# Side-chain recognition between a minibinder and a DUF497 protein

The starting design is an 88-residue helical minibinder that lays two helices and a long loop against its target, a DUF497-containing protein from Alphaproteobacteria, with further contacts from its highly charged first helix.

Target sequence: MFLTEFEWDESKRLSNIDKHGIDFEDAIEVFLSPLIVAARSMGDEERHIAVGTAAGHVIAVVYTMRSGRCRVISARKARTNERKAYHAQVLGRHSSGTNGLEQG

Starting binder: QKKKKKKDDDDDDDFDDFFDDDDDEFTKNDPLNFALILALIKFFYKKLRRGGKISKRKLNKILNVLKKFAKFNKQFKKYYKLFMKAVQ

Backbone model:
């Protein structure tokens, strides 16, 4: 069984809205859809970066795992390389070849 | 050549440094994390119970995820029923 709760510093939630226009309450929506994740050691803890969609935008969310909780640290719009990685890994798009038979 | 403001109290600078560039492992796919999805679902269900508003688009996204996994997980099945009842 995995984590059961999100947490964050309220002051950081508010400053993230002011700086990036993204509320942590909206940022966690990335976990409702396929996403890509990377991890790095930052000092003595491991931080994770999830790139996914929330409210129609591709965003990046930094979080760490503590004692069964997911602590959200920051959220911002995805950078160009992150969006490219997201599209390549999650949407499976190549140069343009979706082979749906859309209007055919 | 850029002047960097020292941002010791900002996680955003750590975030930006973390995305320094090319060599990151963020291109790895992870399996869906049911614990995080469920935590999100519980968070929004509590909001709904407190009379908070959830947009129709967000509600539909939650319902779609719940419906997809209800066959494989009892908690998703439970919350699918709870959300469907709440939107009546």
């Amino acid at each position: 069984m995995f984590l059961t709760e999100f947490e964050w510093d309220e002051s950081k939630r508010l400053s993230n809205i002011d700086k990036h226009g993204i509320d942590f309450e909206d940022a966690i929506e990335v976990f409702l859809s396929p996403l890509i994740v990377a991890a790095r050691s930052m000092g003595d803890e491991e931080r994770h970066i999830a790139v996914g969609t929330a409210a129609g935008h591709v965003i990046a969310v930094v979080y760490t795992m503590r004692s069964g909780r997911c602590r959200v640290i920051s959220a911002r719009k995805a950078r160009t390389n992150e969006r490219k990685a997201y599209h390549a890994q999650v949407l499976g798009r190549h140069s343009s070849g979706t082979n749906g038979l859309e209007q055919g | 050549q850029k002047k960097k403001k020292k941002k010791d109290d900002d996680d955003d600078d750590d975030f930006d440094d973390f995305f320094d560039d090319d060599d990151d492992e963020f291109t790895k796919n992870d399996p869906l994390n049911f614990a995080l999805i469920l935590a999100l679902i519980k968070f929004f269900y509590k909001k709904l119970r407190r009379g908070g508003k959830i947009s129709k688009r967000k509600l539909n996204k939650i319902l779609n995820v719940l419906k997809k996994f209800a066959k494989f997980n009892k908690q998703f099945k439970k919350y699918y029923k709870l959300f469907m009842k709440a939107v009546q």

Binder helix 2 sets L36, A39, L40, F43 and F44 against a largely nonpolar surface that includes target F6, W8, I28, F31 and L32. Alongside, binder K47 and K58 pair with an acidic ridge formed by target E25, D26 and E29. In the loop before helix 2, binder F26 rests on target I36, A38 and E82.

Every structure and every effect on binding described here is predicted by computation, not measured. Each trial edits the parent, the best binder so far, and its edits are carried forward only if it ranks higher.

## Trial 1: D11T/D12H/D14Y/F43V

D11T/D12H/D14Y/F43V ranks lower than the parent. The variant cannot be placed reliably on the target, so only the old contacts offer clues. Binder D14 loses the charge that pairs with target R47, and valine is probably too short to span target W8, E25 and I28 as F43 does.

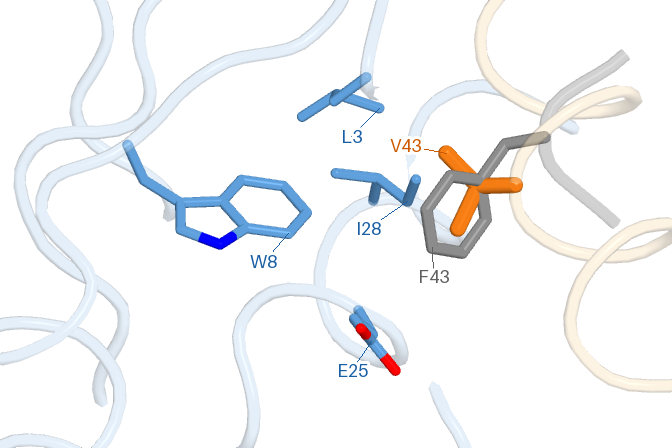
Binder F43V beside target L3, W8, E25 and I28, with the old side chain gray, the new one orange and target residues blue. Here and below, any dashes link polar atoms that lie close in one sampled model; the text goes by what most predictions agree on, which may be fewer bonds.

## Trial 2: K28R/I62V

K28R/I62V is predicted to be damaging. Loop residue R28 gains a backbone hydrogen bond to target Q89, while position 62 in helix 3 only grazes target L32 before and after. Elsewhere, target E29 trades binder K58 for K61 as its partner, and contacts with target M65 and S33 lapse. These mixed changes do not clearly explain the decline.

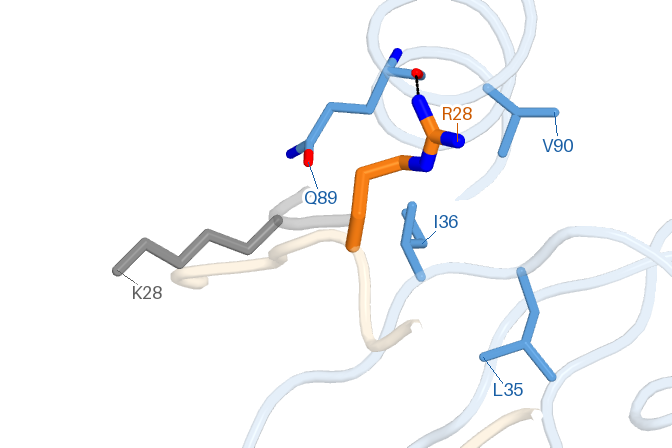
K28R near target L35, I36, Q89 and V90, with the old binder laid onto the new pose.

## Trial 3: D10E/L36F/F43R/K58I

With D10E/L36F/F43R/K58I, the design ranks far lower. No dependable arrangement of the complex emerges. F43R brings a charge to the nonpolar patch at target W8 and I28, and K58I removes the charge that pairs with target D26 and E29. Either could be costly, but the four edits cannot be judged separately.

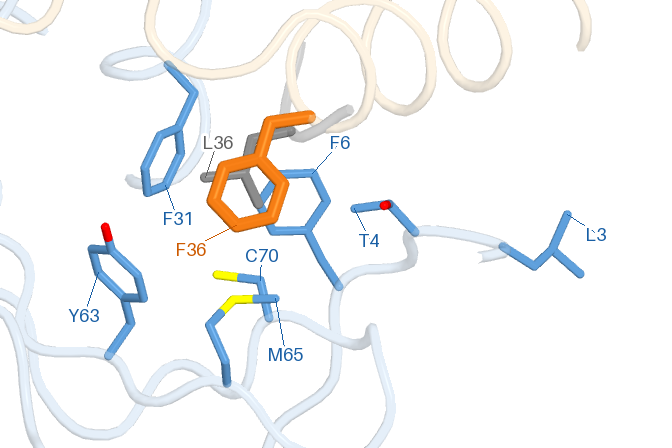
L36F among target L3, T4, F6, F31, Y63, M65 and C70.

## Trial 4: K7Q/L40A

K7Q/L40A ranks far higher and becomes the parent. In helix 1, Q7 removes a positive charge from the vicinity of target K19. In helix 2, L40 meets target F6, I28, E29 and L32, whereas A40 keeps only F6 and L32. The smaller residue may let the helix seat better, as new contacts from binder L36 to target Y63 and binder F44 to target E29 suggest. Relief of charge repulsion may also contribute.

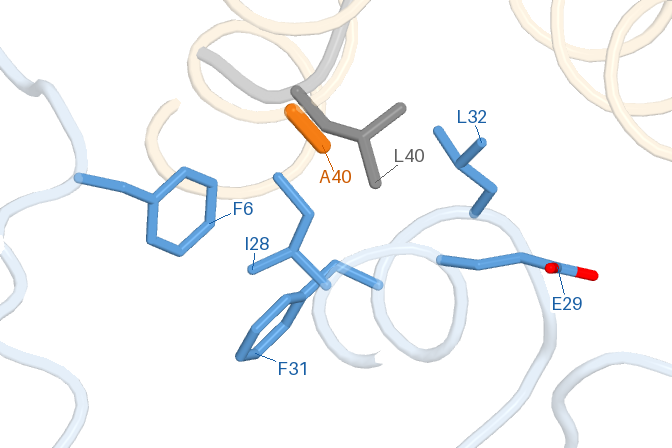
L40A facing target F6, I28, E29, F31 and L32.

## Trial 5: F15Y/T27Y/L32R/Q75M

F15Y/T27Y/L32R/Q75M is predicted to be tolerated, without gain. Binder F15 has no lasting contact in this parent, and Y15 only brushes target V62. Position 27 keeps its main-chain hydrogen bond with target V37, which needs no particular side chain. Binder R32 stays unengaged, and M75 reaches target L3 to no evident benefit.

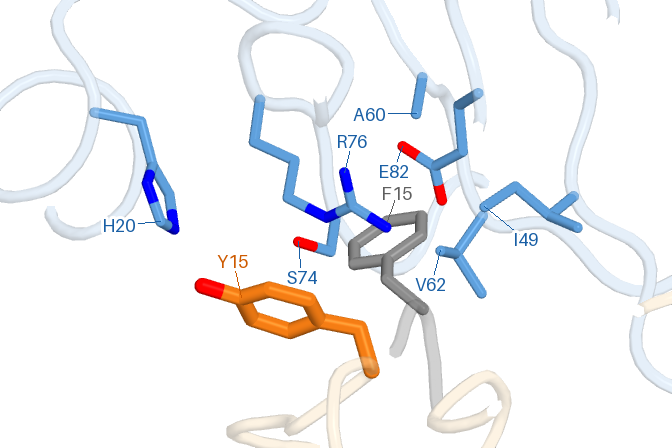
F15Y with target H20, I49, A60, V62, S74, R76 and E82.

## Trial 6: F26Y/A40K

F26Y/A40K is predicted to be severely damaging, and the variant has no trustworthy pose. Lysine puts length and charge where A40 sits against target F6 and L32. Tyrosine adds a hydroxyl where F26 lies among target I36, V37, A38, I49 and V51. Both edits may bury polar groups without partners.

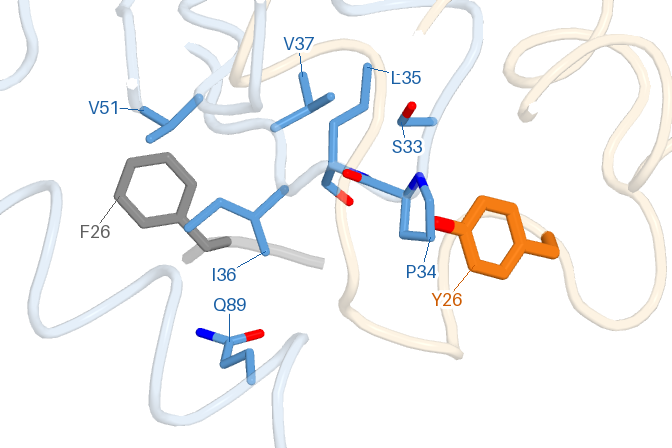
F26Y near target S33, P34, L35, I36, V37, V51 and Q89, with the variant laid onto the earlier design's pose.

## Trial 7: D8S/F15N/F18M/N73L

D8S/F15N/F18M/N73L ranks much lower. None of these positions holds a persistent target contact in the parent, and afterward only M18 skims target R79. The contacts leave this large loss unexplained.

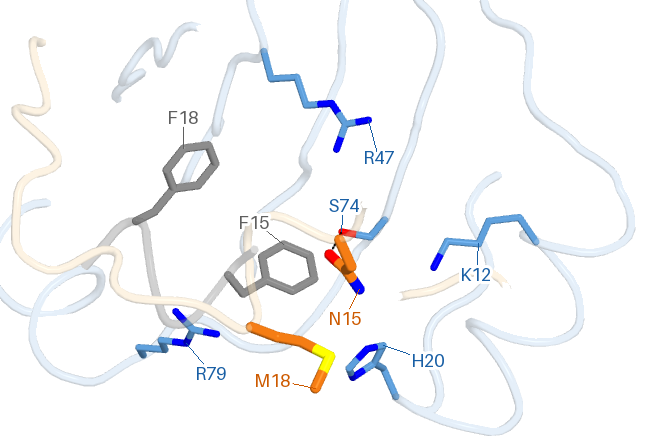
F15N/F18M with target K12, H20, R47, S74 and R79, the old binder laid onto the new pose.

## Trial 8: N29L/F44Y/K58R/K61L

N29L/F44Y/K58R/K61L is predicted to be advantageous, and all four edits are kept. Where N29 hardly reaches target L35, L29 bonds to its backbone and lies against both L35 and V37. Y44 retains the ring contacts with target I28 and L32 while adding hydrogen bonds to the backbone of target E25 and E29.

In helix 3, R58 bridges both target D26 and E29, where lysine bridges only D26. L61 exchanges polar bonds for packing against target E29 and L32. Any of these changes may contribute.

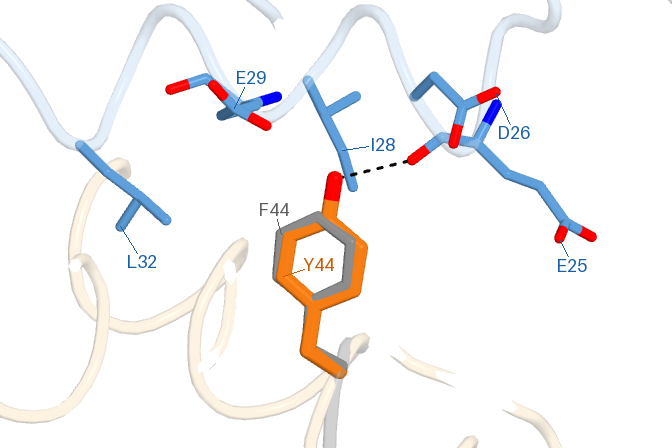
F44Y against target E25, D26, I28, E29 and L32.

## Trial 9: F26W/F34P/A35E/K47L

F26W/F34P/A35E/K47L ranks level with the parent. W26 covers the same site as phenylalanine and extends to target A85, suggesting room for a larger ring. Binder P34 and E35 pick up target F2, and E35 hydrogen-bonds to target T4, but L47 gives up the salt bridge to target E25. Gains and losses may cancel.

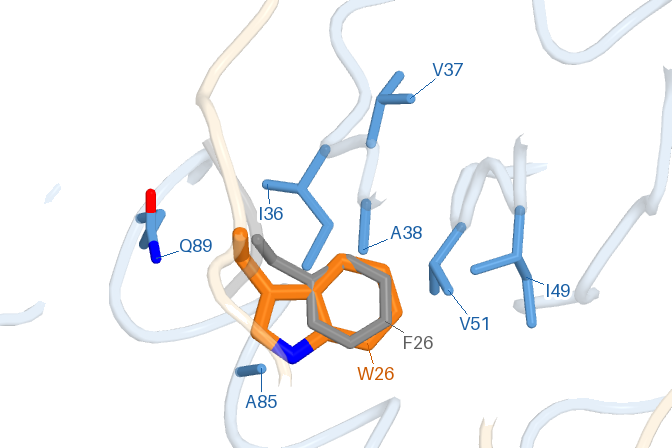
F26W among target I36, V37, A38, I49, V51, A85 and Q89.

## Trial 10: F43Y/L61I

The pair F43Y/L61I leaves the ranking essentially unchanged. Y43 still covers target W8, E25 and I28 and adds a hydrogen bond to E25, while I61 holds target L32 but loses E29. A new hydrogen bond may bring little when it merely replaces bonds to water.

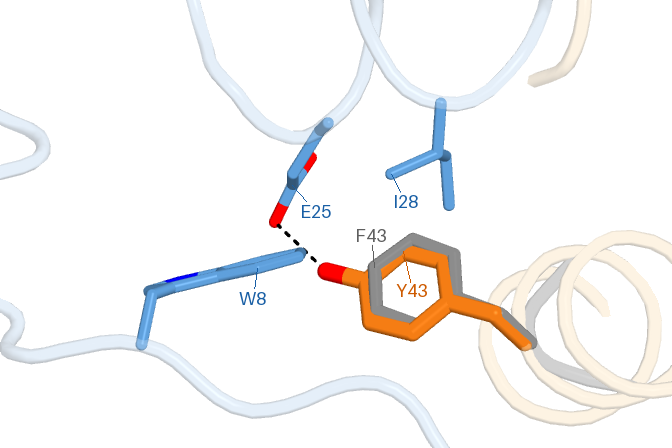
F43Y beside target W8, E25 and I28.

## Trial 11: K28D/F43A/R57L/L61I

K28D/F43A/R57L/L61I ranks lower. D28 swaps a hydrogen bond to target Q89 for a salt bridge with target R93. However, A43 leaves the patch around target W8 largely uncovered, and L57 forfeits a salt bridge to target E29. Since L61I appears in a neutral variant in trial 10, these two losses are likelier causes.

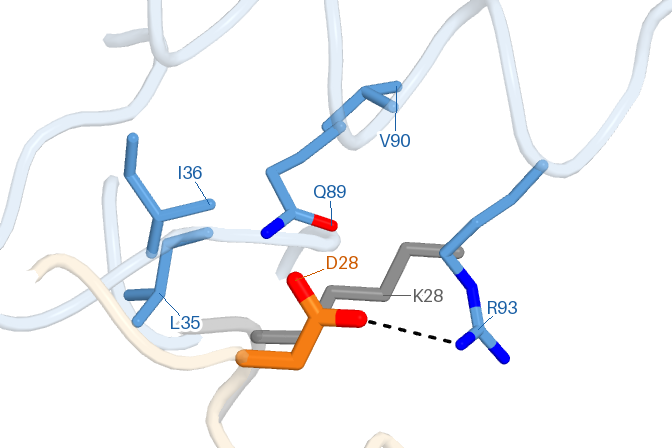
K28D near target L35, I36, Q89, V90 and R93.

## Trial 12: F18Y/L61K

F18Y/L61K is predicted to be neutral. Loop position 18 lets go of target R40 and M42. The restored K61 leaves target L32 but forms a salt bridge with target E29 and hydrogen bonds with target S33 and T53. Position 61 seems to straddle a boundary where either polar or nonpolar chemistry serves.

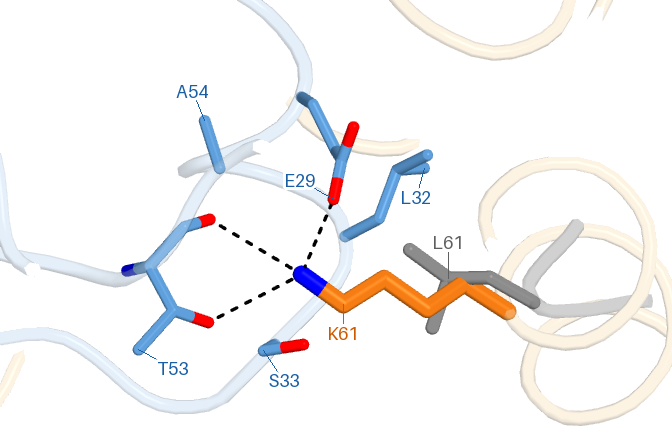
L61K with target E29, L32, S33, T53 and A54.

## Trial 13: D10L/D13E/F15H/F43M

D10L/D13E/F15H/F43M ranks about the same as the parent. M43 lies against target F6, W8 and I28, suggesting that a long nonpolar chain can stand in for the ring. Helix 1 loses the salt bridge from D13 to target K19 and the contacts of F15 with target V62 and S74, so these may matter little.

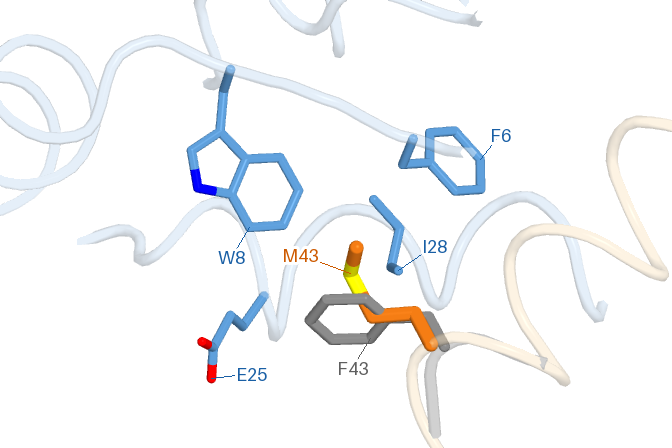
F43M beside target F6, W8, E25 and I28.

## Trial 14: F15M/A40W/K46H/R57Y

F15M/A40W/K46H/R57Y is predicted to be strongly damaging. W40 contacts target I28 and L32 instead of F6 and L32, and its bulk may disturb the seating of helix 2. H46 and Y57 lose salt bridges to target E5 and E29, respectively, although Y57 keeps a hydrogen bond. Binder L29 also loses its backbone pairing with target L35, so several causes are plausible.

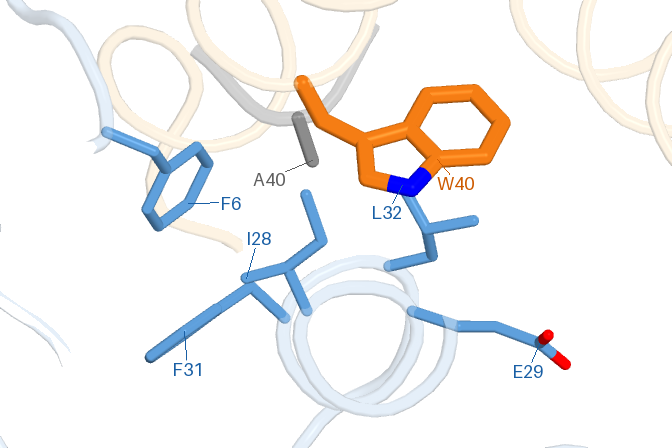
A40W facing target F6, I28, E29, F31 and L32.

## Trial 15: F18Y/D30K/L32A/L36F

F18Y/D30K/L32A/L36F ranks higher and is the new parent. Binder L36 touches target F6, F31 and C70, and the larger F36 adds target L3, Y63 and M65, apparently filling this hydrophobic pocket better. Two idle loop positions also engage: K30 takes over the backbone pairing with target L35 from binder L29, and A32 meets target F31. Y18 makes only glancing contact.

No edit is isolated, but the presence of L36F here suggests that the failure in trial 3 arises from its companions or its context.

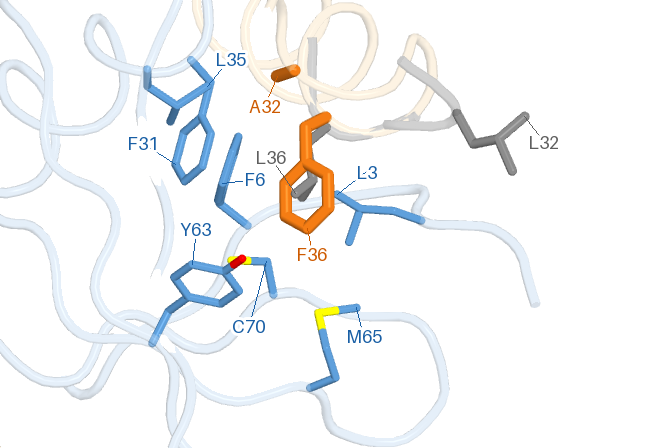
L36F/L32A among target L3, F6, F31, L35, Y63, M65 and C70.

## Trial 16: F15L/A35P

F15L/A35P is predicted to be tolerated, and the parent stands. L15 finds target M42, while P35 gives up alanine's contact with target L3 and only skims T4. Proline may be acceptable because position 35 lies near the start of helix 2, where its missing amide hydrogen matters less.

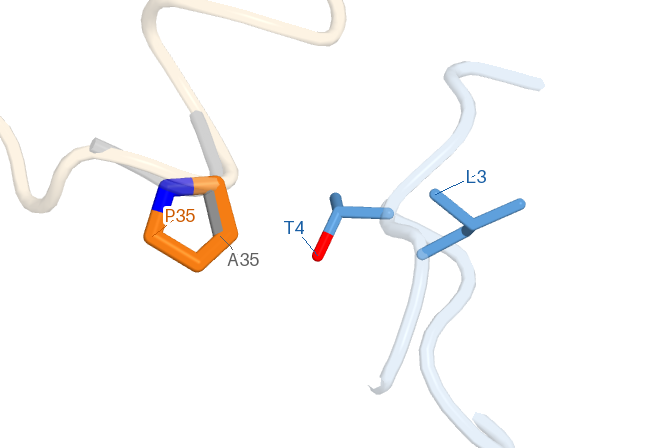
A35P beside target L3 and T4.

## Trial 17: D12A/A32S/R57S/R58E

The variant D12A/A32S/R57S/R58E ranks far lower. Both arginines lose their salt bridges to the acidic ridge, and E58 places a negative charge near target D26 and E29. Turning attraction into repulsion is the likeliest explanation, though S32 also loses the contact with target F31.

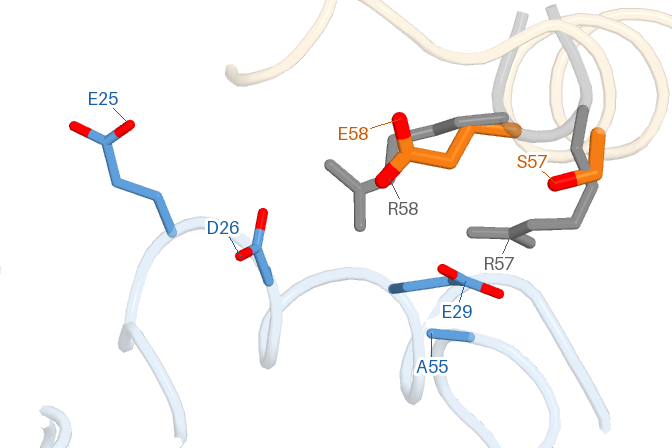
R58E/R57S with target E25, D26, E29 and A55.

## Trial 18: D12W/T27L/L29F/R57H

D12W/T27L/L29F/R57H is predicted to be damaging. W12 and L27 gain nonpolar contacts, but the binder shifts, and the backbone pairing with target V37 passes from position 27 to K28. F29 lacks leucine's contacts with target L35, I36 and Y86, and salt bridges from binder 57 to target E29 and binder D24 to target R40 disappear. The added bulk seems to displace a well-fitted loop.

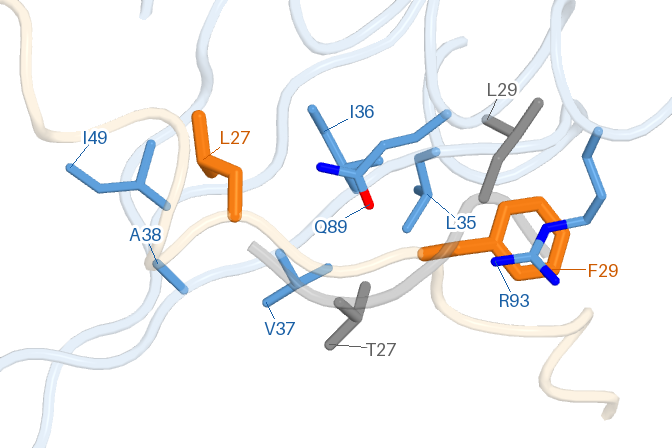
L29F/T27L near target L35, I36, V37, A38, I49, Q89 and R93.

## Trial 19: D21E/F26L

D21E/F26L ranks below the parent. Position 21 is unengaged with either acid, which points to F26L. Leucine leaves the ring's site on target I36, V37, A38 and V51 and only brushes target A85 and Q89. The binder moves and T27 loses its main-chain pairing with target V37, suggesting that the ring anchors the loop.

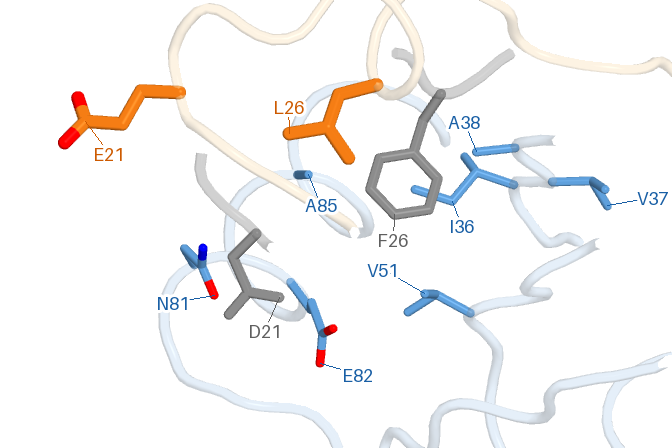
F26L/D21E with target I36, V37, A38, V51, N81, E82 and A85.

## The resulting design and the target's preferences

The best design comes from trial 15. It carries K7Q/F18Y/N29L/D30K/L32A/L36F/L40A/F44Y/K58R/K61L, ranks far higher than the start and has a confidently predicted interface.

Final binder: QKKKKKQDDDDDDDFDDYFDDDDDEFTKLKPANFAFILAAIKFYYKKLRRGGKISKRRLNLILNVLKKFAKFNKQFKKYYKLFMKAVQ

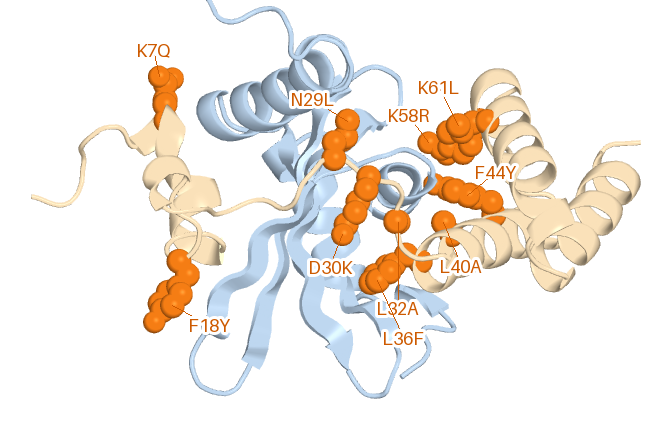
The whole final complex, with the target pale blue, the binder pale orange and side chains that differ from the start as orange spheres.

Because the edits come in groups, the preferences of single positions are inferences. On binder helix 2, the predictions favor side chains matched in size to the target's nonpolar surface. That means phenylalanine at 36 for the pocket around target F31 and Y63, a small alanine at 40, and an aromatic residue or methionine at 43 over target W8 and I28. Tyrosine at 44 combines packing with hydrogen bonds to the target backbone.

In the binder loop, they favor phenylalanine or tryptophan at 26, leucine at 29, and a main chain positioned to pair with target L35 and V37. On helix 3, they favor arginines at 57 and 58 opposite target D26 and E29, while 61 accepts leucine, isoleucine or lysine.

The predictions argue against bulk or charge at binder position 40, a small or charged residue at 43, loss of the ring at 26, crowding at 27 and 29, and negative charge facing the target's acidic ridge.